The target is a zinc-binding dehydrogenase from Actinomycetes: MLDQLSLTPGATILVNGVGGGVGLAVARLAVARELRVIGTGSTAKREHAEAIGVRFVDYTAENVTAAARAMVPDGFDGIVDLAGGSSLRSVAPLAQDPRNVISVGDISVSDLGGRFVERRTDRESLERSARLALDGLLAPVITAVHPLSGAPAALATVENGHTAGKVVIKVT

The starting design is a 77-residue minibinder: SYANMPVEIIFLVDSGEIYELFVRPGESESVTMKSGRVLEAEVDANARRHVNEIRARHFDINGNLLEEGEFDLPIPQ

Co-folded model of the target and the binder:
């Protein structure tokens, strides 16, 4: 897969709850894909997140919504939520498009117009969950999305040599 | 070679859910959605056409087929 972000460098995402395992994995992948990453977390998580290249917002020290809006006045291109609950509901309006809010683990994100990825807990599944969340944010831009009942015409991109390609299918 | 590698299939559901399957040629895999609906993908290699043929299906909670589609995915060189 071509990283479609090479055509839109500097796309900005929020990683809500960046200090946990999935959050750090999302942040590392996003920085490697040259996204601008703002991440929220507790004070203890700042140093590690900043070392990865995340611009950090400490939710114990400041109002997350106000700080994030000041950093990104036009709104985020995408939000990956690992915190859920009231934290998710607070940051979701910061997205330019509610369809670009993805929660790993909180299915109530669907009530906000966002999308849900099931959280997994083993090490390999953490990286897959992070990749799936990030790819879900980028899918409308990166890959031709095929309706399930559509004509056969799929294009594949090989991202890392571990698969024979990737297909994104829209399901009603 | 890519002939033995799985195809990665990502489903974007209108409900907002995202599911992933890794399916090797000659195999079929499925995932049960939170609603109880089932997404299934079957992959068969067609060496003559140099493609993986993908058949995807979507079933309701009672096992009734709601929709299906077929896709050809070029095998990387």
């Amino acid at each position: 897969m071509l990283d479609q972000l090479s055509l839109t460098p500097g796309a900005t995402i929020l990683v809500n709850g960046v200090g946990g395992g999935v959050g750090l994995a999302v942040a590392r992948l996003a920085v490697a894909r040259e996204l601008r990453v703002i991440g929220t977390g507790s004070t203890a998580k700042r140093e590690h997140a900043e070392a990865i290249g995340v611009r950090f917002v400490d939710y114990t020290a400041e109002n997350v919504t106000a700080a994030a809006r000041a950093m990104v006045p036009d709104g985020f291109d995408g939000i990956v939520d690992l915190a859920g609950g009231s934290s998710l509901r607070s940051v979701a309006p910061l997205a330019q498009d509610p369809r670009n809010v993805i929660s790993v683990g909180d299915i109530s994100v669907s009530d906000l117009g966002g999308r849900f990825v099931e959280r997994r807990t083993d090490r390999e599944s953490l990286e897959r969950s992070a990749r799936l969340a990030l790819d879900g944010l980028l899918a409308p831009v990166i890959t031709a999305v095929h309706p399930l009942s559509g004509a056969p015409a799929a294009l594949a991109t090989v991202e890392n040599g571990h698969t024979a390609g990737k297909v994104v299918i829209k399901v009603t | 070679s890519y002939a033995n590698m799985p195809v990665e299939i990502i489903f974007l559901v209108d409900s907002g859910e995202i599911y992933e399957l890794f399916v090797r040629p000659g195999e079929s895999e499925s995932v049960t959605m939170k609603s109880g609906r089932v997404l299934e993908a079957e992959v068969d290699a067609n060496a003559r056409r140099h493609v993986n043929e993908i058949r995807a299906r979507h079933f309701d909670i009672n096992g009734n087929l709601l929709e299906e589609g077929e896709f050809d995915l070029p095998i990387p060189q």

Binder strand 1 pairs with the target's backbone along G165 to V171, and strand 2 pairs at target F116. Both reach the target's helix residue L132, while strand 6 lies against its loop around L148.

All structures and shifts in binding described here come from computation, with nothing measured. Each variant is made from the best design so far, called the baseline.

## Variant 1

On binder strand 6, F71 touches target H146, L148 and I169, while P74 grazes target A164. What do F71I and P74Q do?

Predicted affinity is about the same, so the baseline stays. I71 meets target V167 and I169, and Q74 remains peripheral. A smaller hydrophobic side chain seems acceptable at 71.

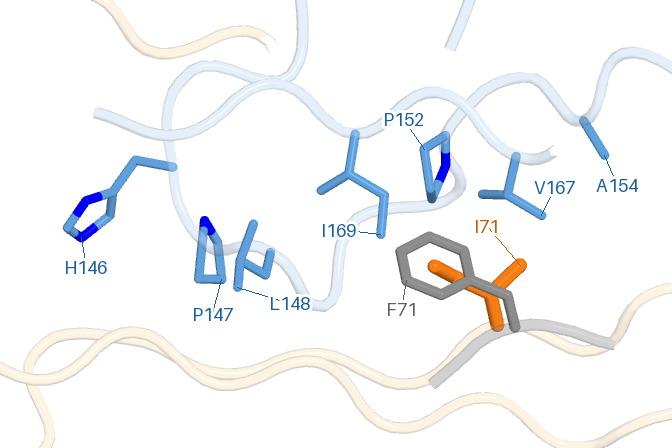
F71I near target H146, L148 and I169, with the old side chain gray, the new one orange and target residues blue. Only one of the repeated predictions is pictured each time, with dashes for its possible hydrogen bonds; the text goes by what most predictions agree on, which may be fewer bonds.

## Variant 2

The binder's loop residue M5 lies along target G161 to A164, and E20 on strand 2 touches target L132. How do M5L and E20D fare?

They are expected to enhance affinity, and both enter the baseline. L5 keeps target H162 to A164, while D20 adds salt bridges to target R120 and R128. The shorter acid may fit these arginines better, though neither change is tested alone.

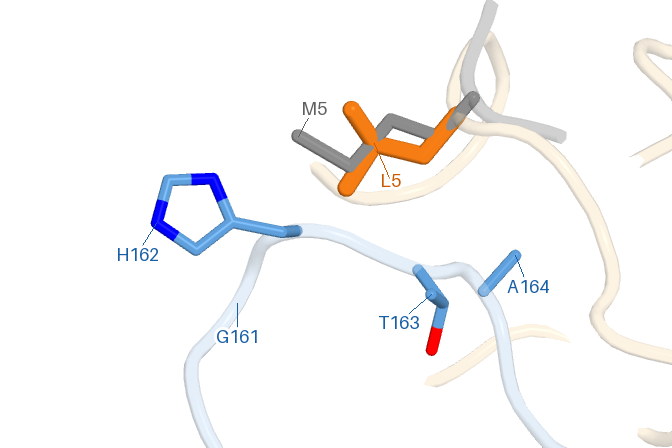
M5L beside target G161 to A164.

## Variant 3

What follows from I10R and E67I, where binder I10 on strand 1 touches target L132 and K166, and E67 on strand 6 touches target L148?

A large reduction in affinity is expected. No reliable bound arrangement emerges, so the new contacts are unknown. Arginine may sit poorly between a leucine and a lysine, but E67I could also contribute.

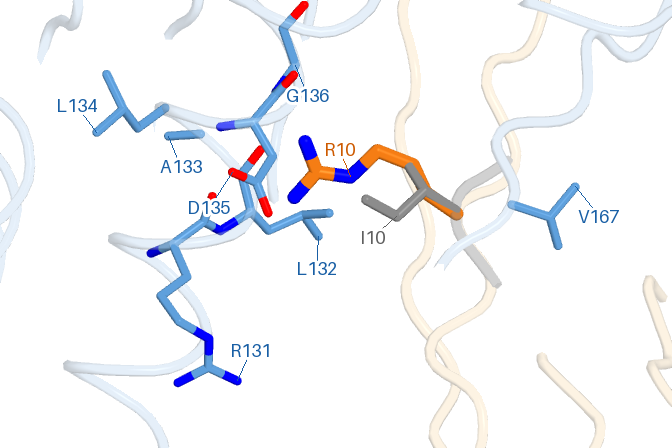
I10R overlaid on the baseline pose, near target L132 and D135.

## Variant 4

Binder E8, also on strand 1, rests on target K166 near the like-charged D135. What if E8W accompanies I10F, which alters the side chain against target L132?

The pair is expected to reduce affinity sharply, and the binder's placement becomes uncertain. Two added rings may crowd the paired strands.

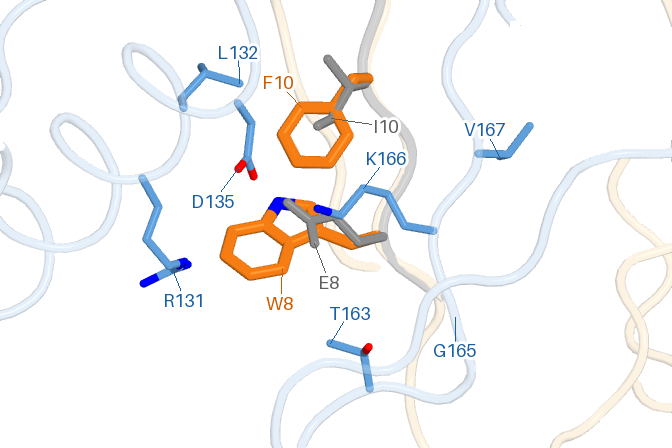
E8W and I10F overlaid on the baseline pose, near target L132, D135 and K166.

## Variant 5

On binder strand 2, F22 touches target R128 and T163, while binder P74 skims target A154 and A164. What comes of F22H and P74K?

Affinity is expected to fall. K74 gains a backbone hydrogen bond to target L155, but H22 loses target T163. Poorer packing by the smaller ring may outweigh the new bond.

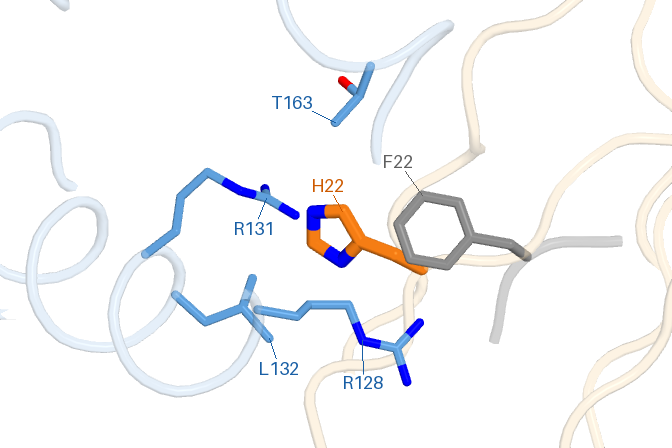
F22H near target R128 and T163.

## Variant 6

The binder's loop residue K34 touches target I107 and F116 and forms a salt bridge with E118. Binder L73 meets target L155, A156 and G165. How do K34W and L73W compare?

They are expected to reduce affinity greatly, leaving no dependable model of the complex. Tryptophan cannot keep the salt bridge, and its bulk may be awkward at either site.

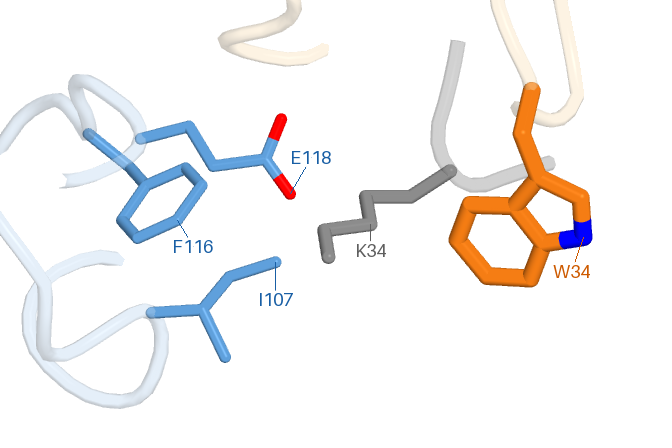
K34W overlaid on the baseline pose, near target I107, F116 and E118.

## Variant 7

What does I10Y do alone, replacing the binder's isoleucine against target L132 and K166?

This change is expected to reduce affinity. Y10 adds a hydrogen bond to target D135 and contact with V168, yet binder V13 and I18 lose target V171 and I102, respectively. The rigid ring may gain local contacts at the cost of packing elsewhere.

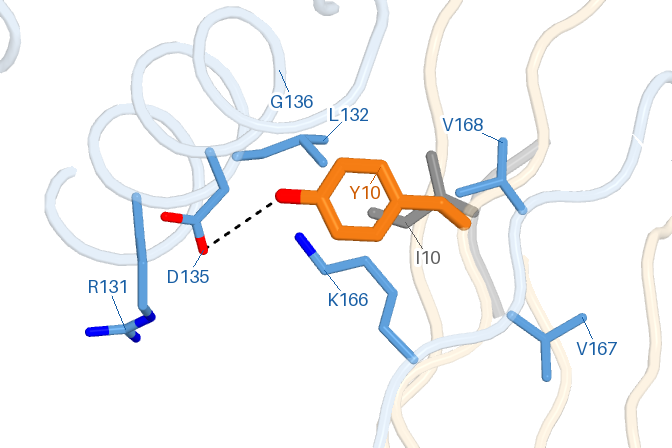
I10Y among target L132, D135, K166 and V168.

## Variant 8

Binder E8 sits near the target's acidic D135, and binder D72 makes a backbone hydrogen bond with target A154. What happens with E8M and D72I?

Reduced affinity is predicted. M8 removes the like-charge pairing and keeps its backbone bonds, but I72 loses its bond, as does binder G69 with target L148. Loosening strand 6 may cost more than any relief of repulsion gains.

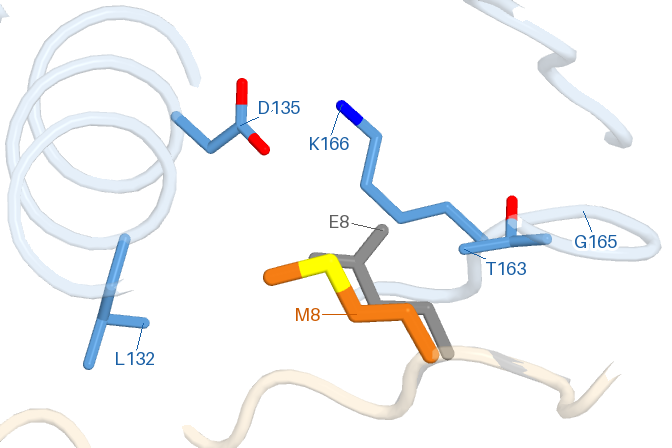
E8M near target D135 and K166.

## Variant 9

Binder I10 contacts target L132 and K166, whereas V38 on strand 4 has no lasting target contact. Where do I10M and V38T lead?

The variant is expected to enhance affinity and becomes the baseline. M10 keeps the backbone pairing and also reaches target D135 and V168, while T38 stays off the interface. Flexible methionine plausibly fills the space better than a ring, though V38T could help indirectly.

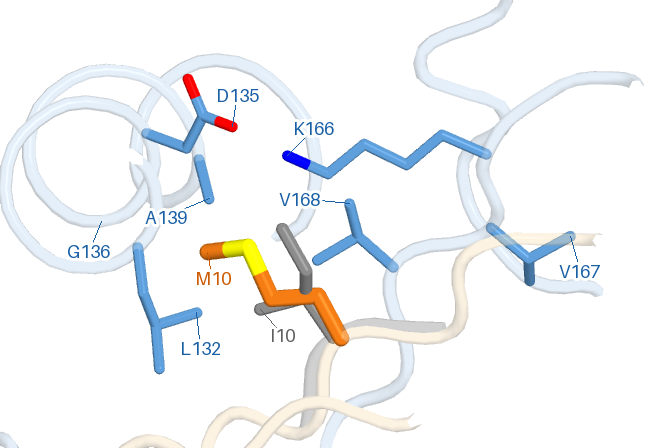
I10M among target L132, D135, K166 and V168.

## Variant 10

Binder E8 now forms a salt bridge with target K166, and L12 on strand 1 touches target A139 and V168. What is the effect of E8Y and L12M?

Expected affinity drops steeply. Y8 reaches target L132 and T163 but has no salt bridge, and M12 loses target A139. Binder M10 also loses target L132 and D135, perhaps displaced by the tyrosine.

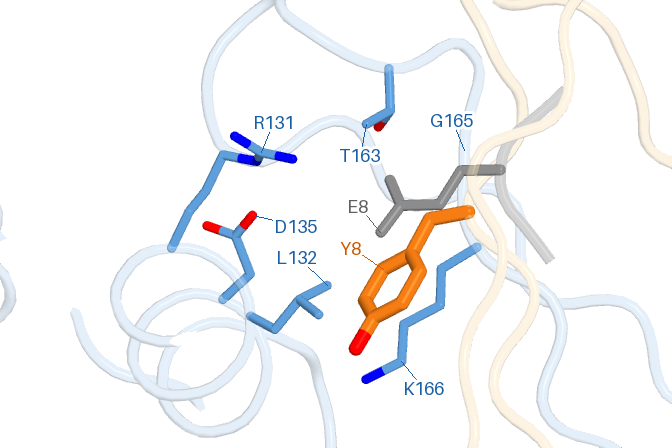
E8Y near target L132, T163 and K166.

## Variant 11

With binder L12 against target A139 and V168, and L39 on strand 4 against target V171, how do L12E and L39V fare?

Together they are expected to reduce affinity substantially. E12 keeps its backbone bonds but loses target A139, and V39 scarcely reaches target V171. Both a charge in nonpolar surroundings and a shortened side chain could be responsible.

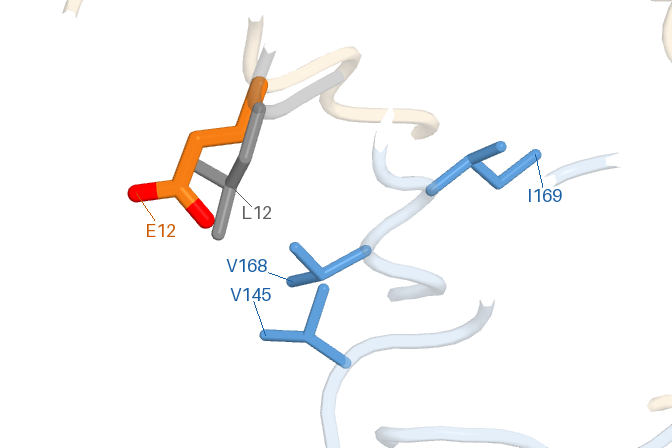
L12E near target V145, V168 and I169, with the old binder overlaid on the new pose.

## Variant 12

And what of L12E alone, replacing the same leucine against target A139 and V168?

Again, a large reduction in affinity is expected. E12 still touches target V168, but the binder shifts and its M10 leaves target L132. This change suffices without L39V, probably because the hydrophobic patch offers little to compensate a carboxylate for lost water.

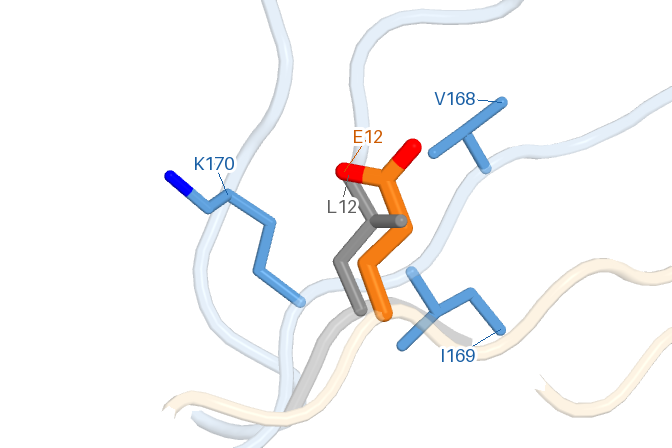
L12E near target V168, I169 and K170, with the old binder overlaid on the new pose.

## Variant 13

On binder strand 2, E17 brushes target F116, and F22 rests on target R128 and T163. What do E17R and F22L bring?

They are expected to reduce affinity markedly. R17 gains a salt bridge to target E118, but L22 loses target T163 and binder D20 loses its bridge to target R120. The strand may be drawn toward one partner at the expense of others.

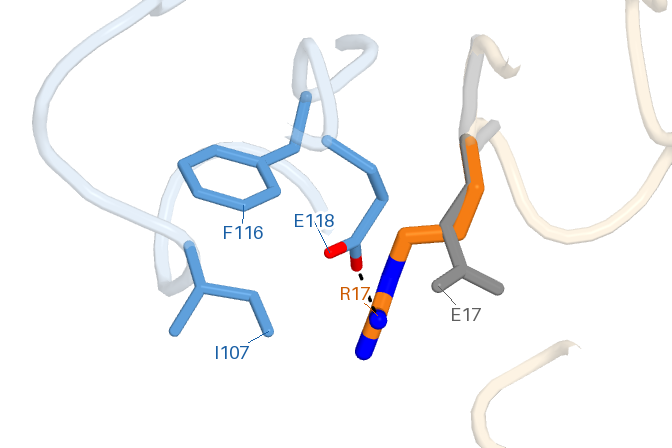
E17R near target I107, F116 and E118.

## Variant 14

Binder M10 touches target L132, D135, K166 and V168, while binder E67 touches target L148 and hydrogen-bonds to T172. What follows M10I and E67R?

The prediction is much lower affinity. I10 falls short of target D135, and R67 keeps target L148 without the hydrogen bond to T172. Either loss could matter.

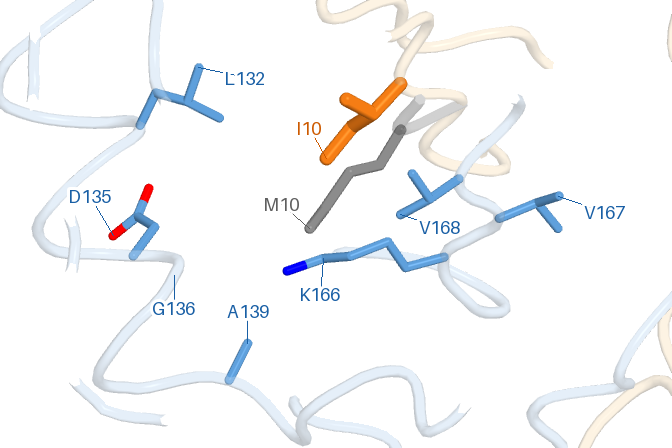
M10I among target L132, D135, K166 and V168.

## Variant 15

Binder L5 lies on target H162, T163 and A164. What does moving its branch point with L5I do?

This change is expected to enhance affinity and joins the baseline. I5 gives up target H162, while binder E8, I9 and E67 gain contacts with target T163, V167 and S149, respectively. Other contacts vanish, so the cause is unclear, although the binder may settle differently.

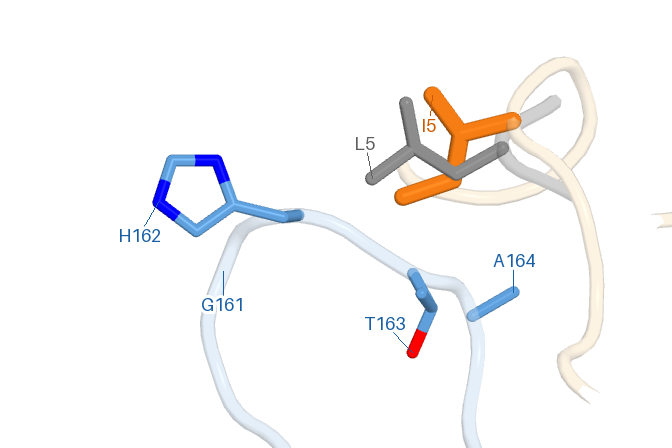
L5I beside target H162, T163 and A164.

## Variant 16

What if M10I is paired with D20L, given that binder M10 reaches target D135 and binder D20 bridges to target R120 and R128?

Affinity is expected to fall sharply, and the binder cannot be placed reliably. Leucine cannot form salt bridges, which probably adds to any cost of giving up methionine.

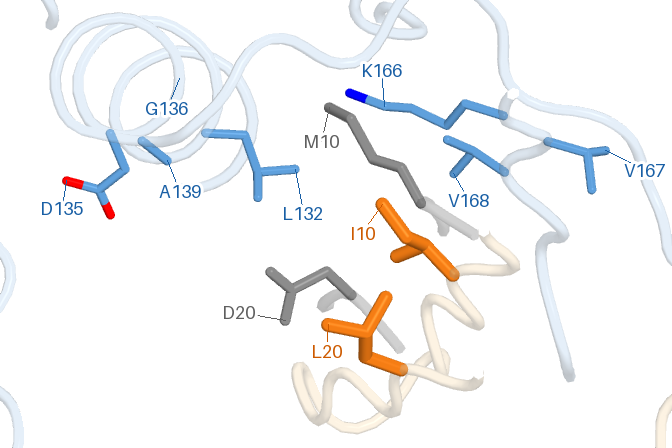
The M10I and D20L variant near target L132, D135 and K166.

## Variant 17

Binder L12 now touches target V145 and V168, and I18 on strand 2 meets target I102, R115, V117 and L132. How do L12A and I18N turn out?

They are expected to reduce affinity severely, with no trustworthy bound structure. Shrinking one hydrophobic side chain and making the other polar likely weakens packing on both strands.

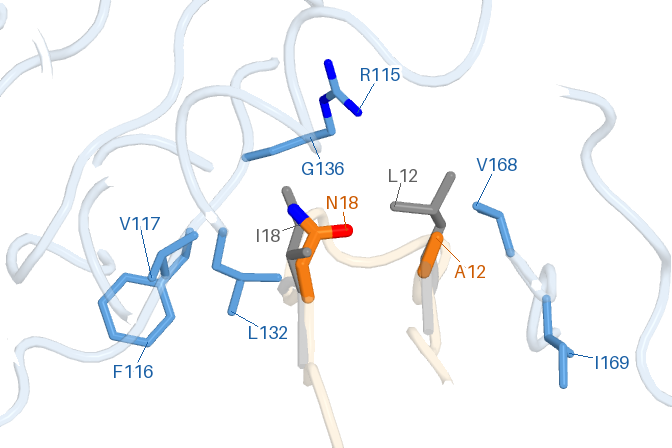
L12A and I18N overlaid on the baseline pose, near target V117, L132 and V168.

## What the predictions favor

The best design is variant 15, carrying M5I, I10M, E20D and V38T, and its predicted affinity is far above that of the start: SYANIPVEIMFLVDSGEIYDLFVRPGESESVTMKSGRTLEAEVDANARRHVNEIRARHFDINGNLLEEGEFDLPIPQ

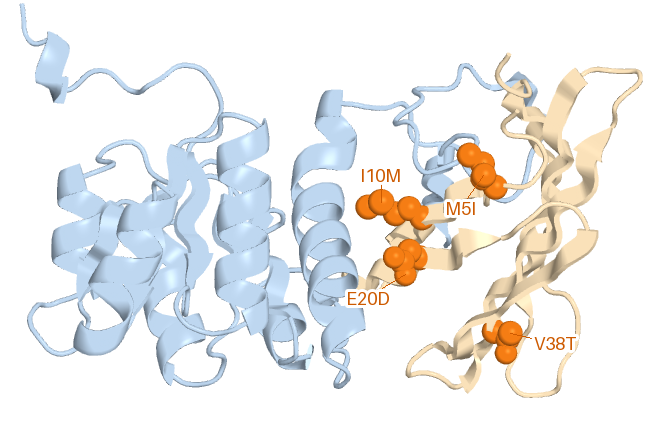
The final complex, with the target pale blue, the binder pale orange and changed side chains as orange spheres.

The predictions favor a binder whose strand 1 pairs with target G165 to V171 and whose strand 2 pairs at target F116. Hydrophobic binder side chains support that pairing: flexible methionine at 10, leucine at 12 and isoleucine at 18, with the clearest evidence at 12. In the binder's loop, isoleucine is preferred to leucine at 5.

Around this core, binder D20 pairs with target R120 and R128, binder E8 with target K166, and binder K34 with target E118. These charges, along with binder F22 and E67, appear worth keeping, though the evidence comes from paired changes.

The predictions argue against an acid at binder position 12 and tyrosine at 10. Less directly, they disfavor arginine or phenylalanine at 10 and large rings at 8, 34 or 73. A new hydrogen bond or salt bridge seems to offer little when existing packing is lost along the way.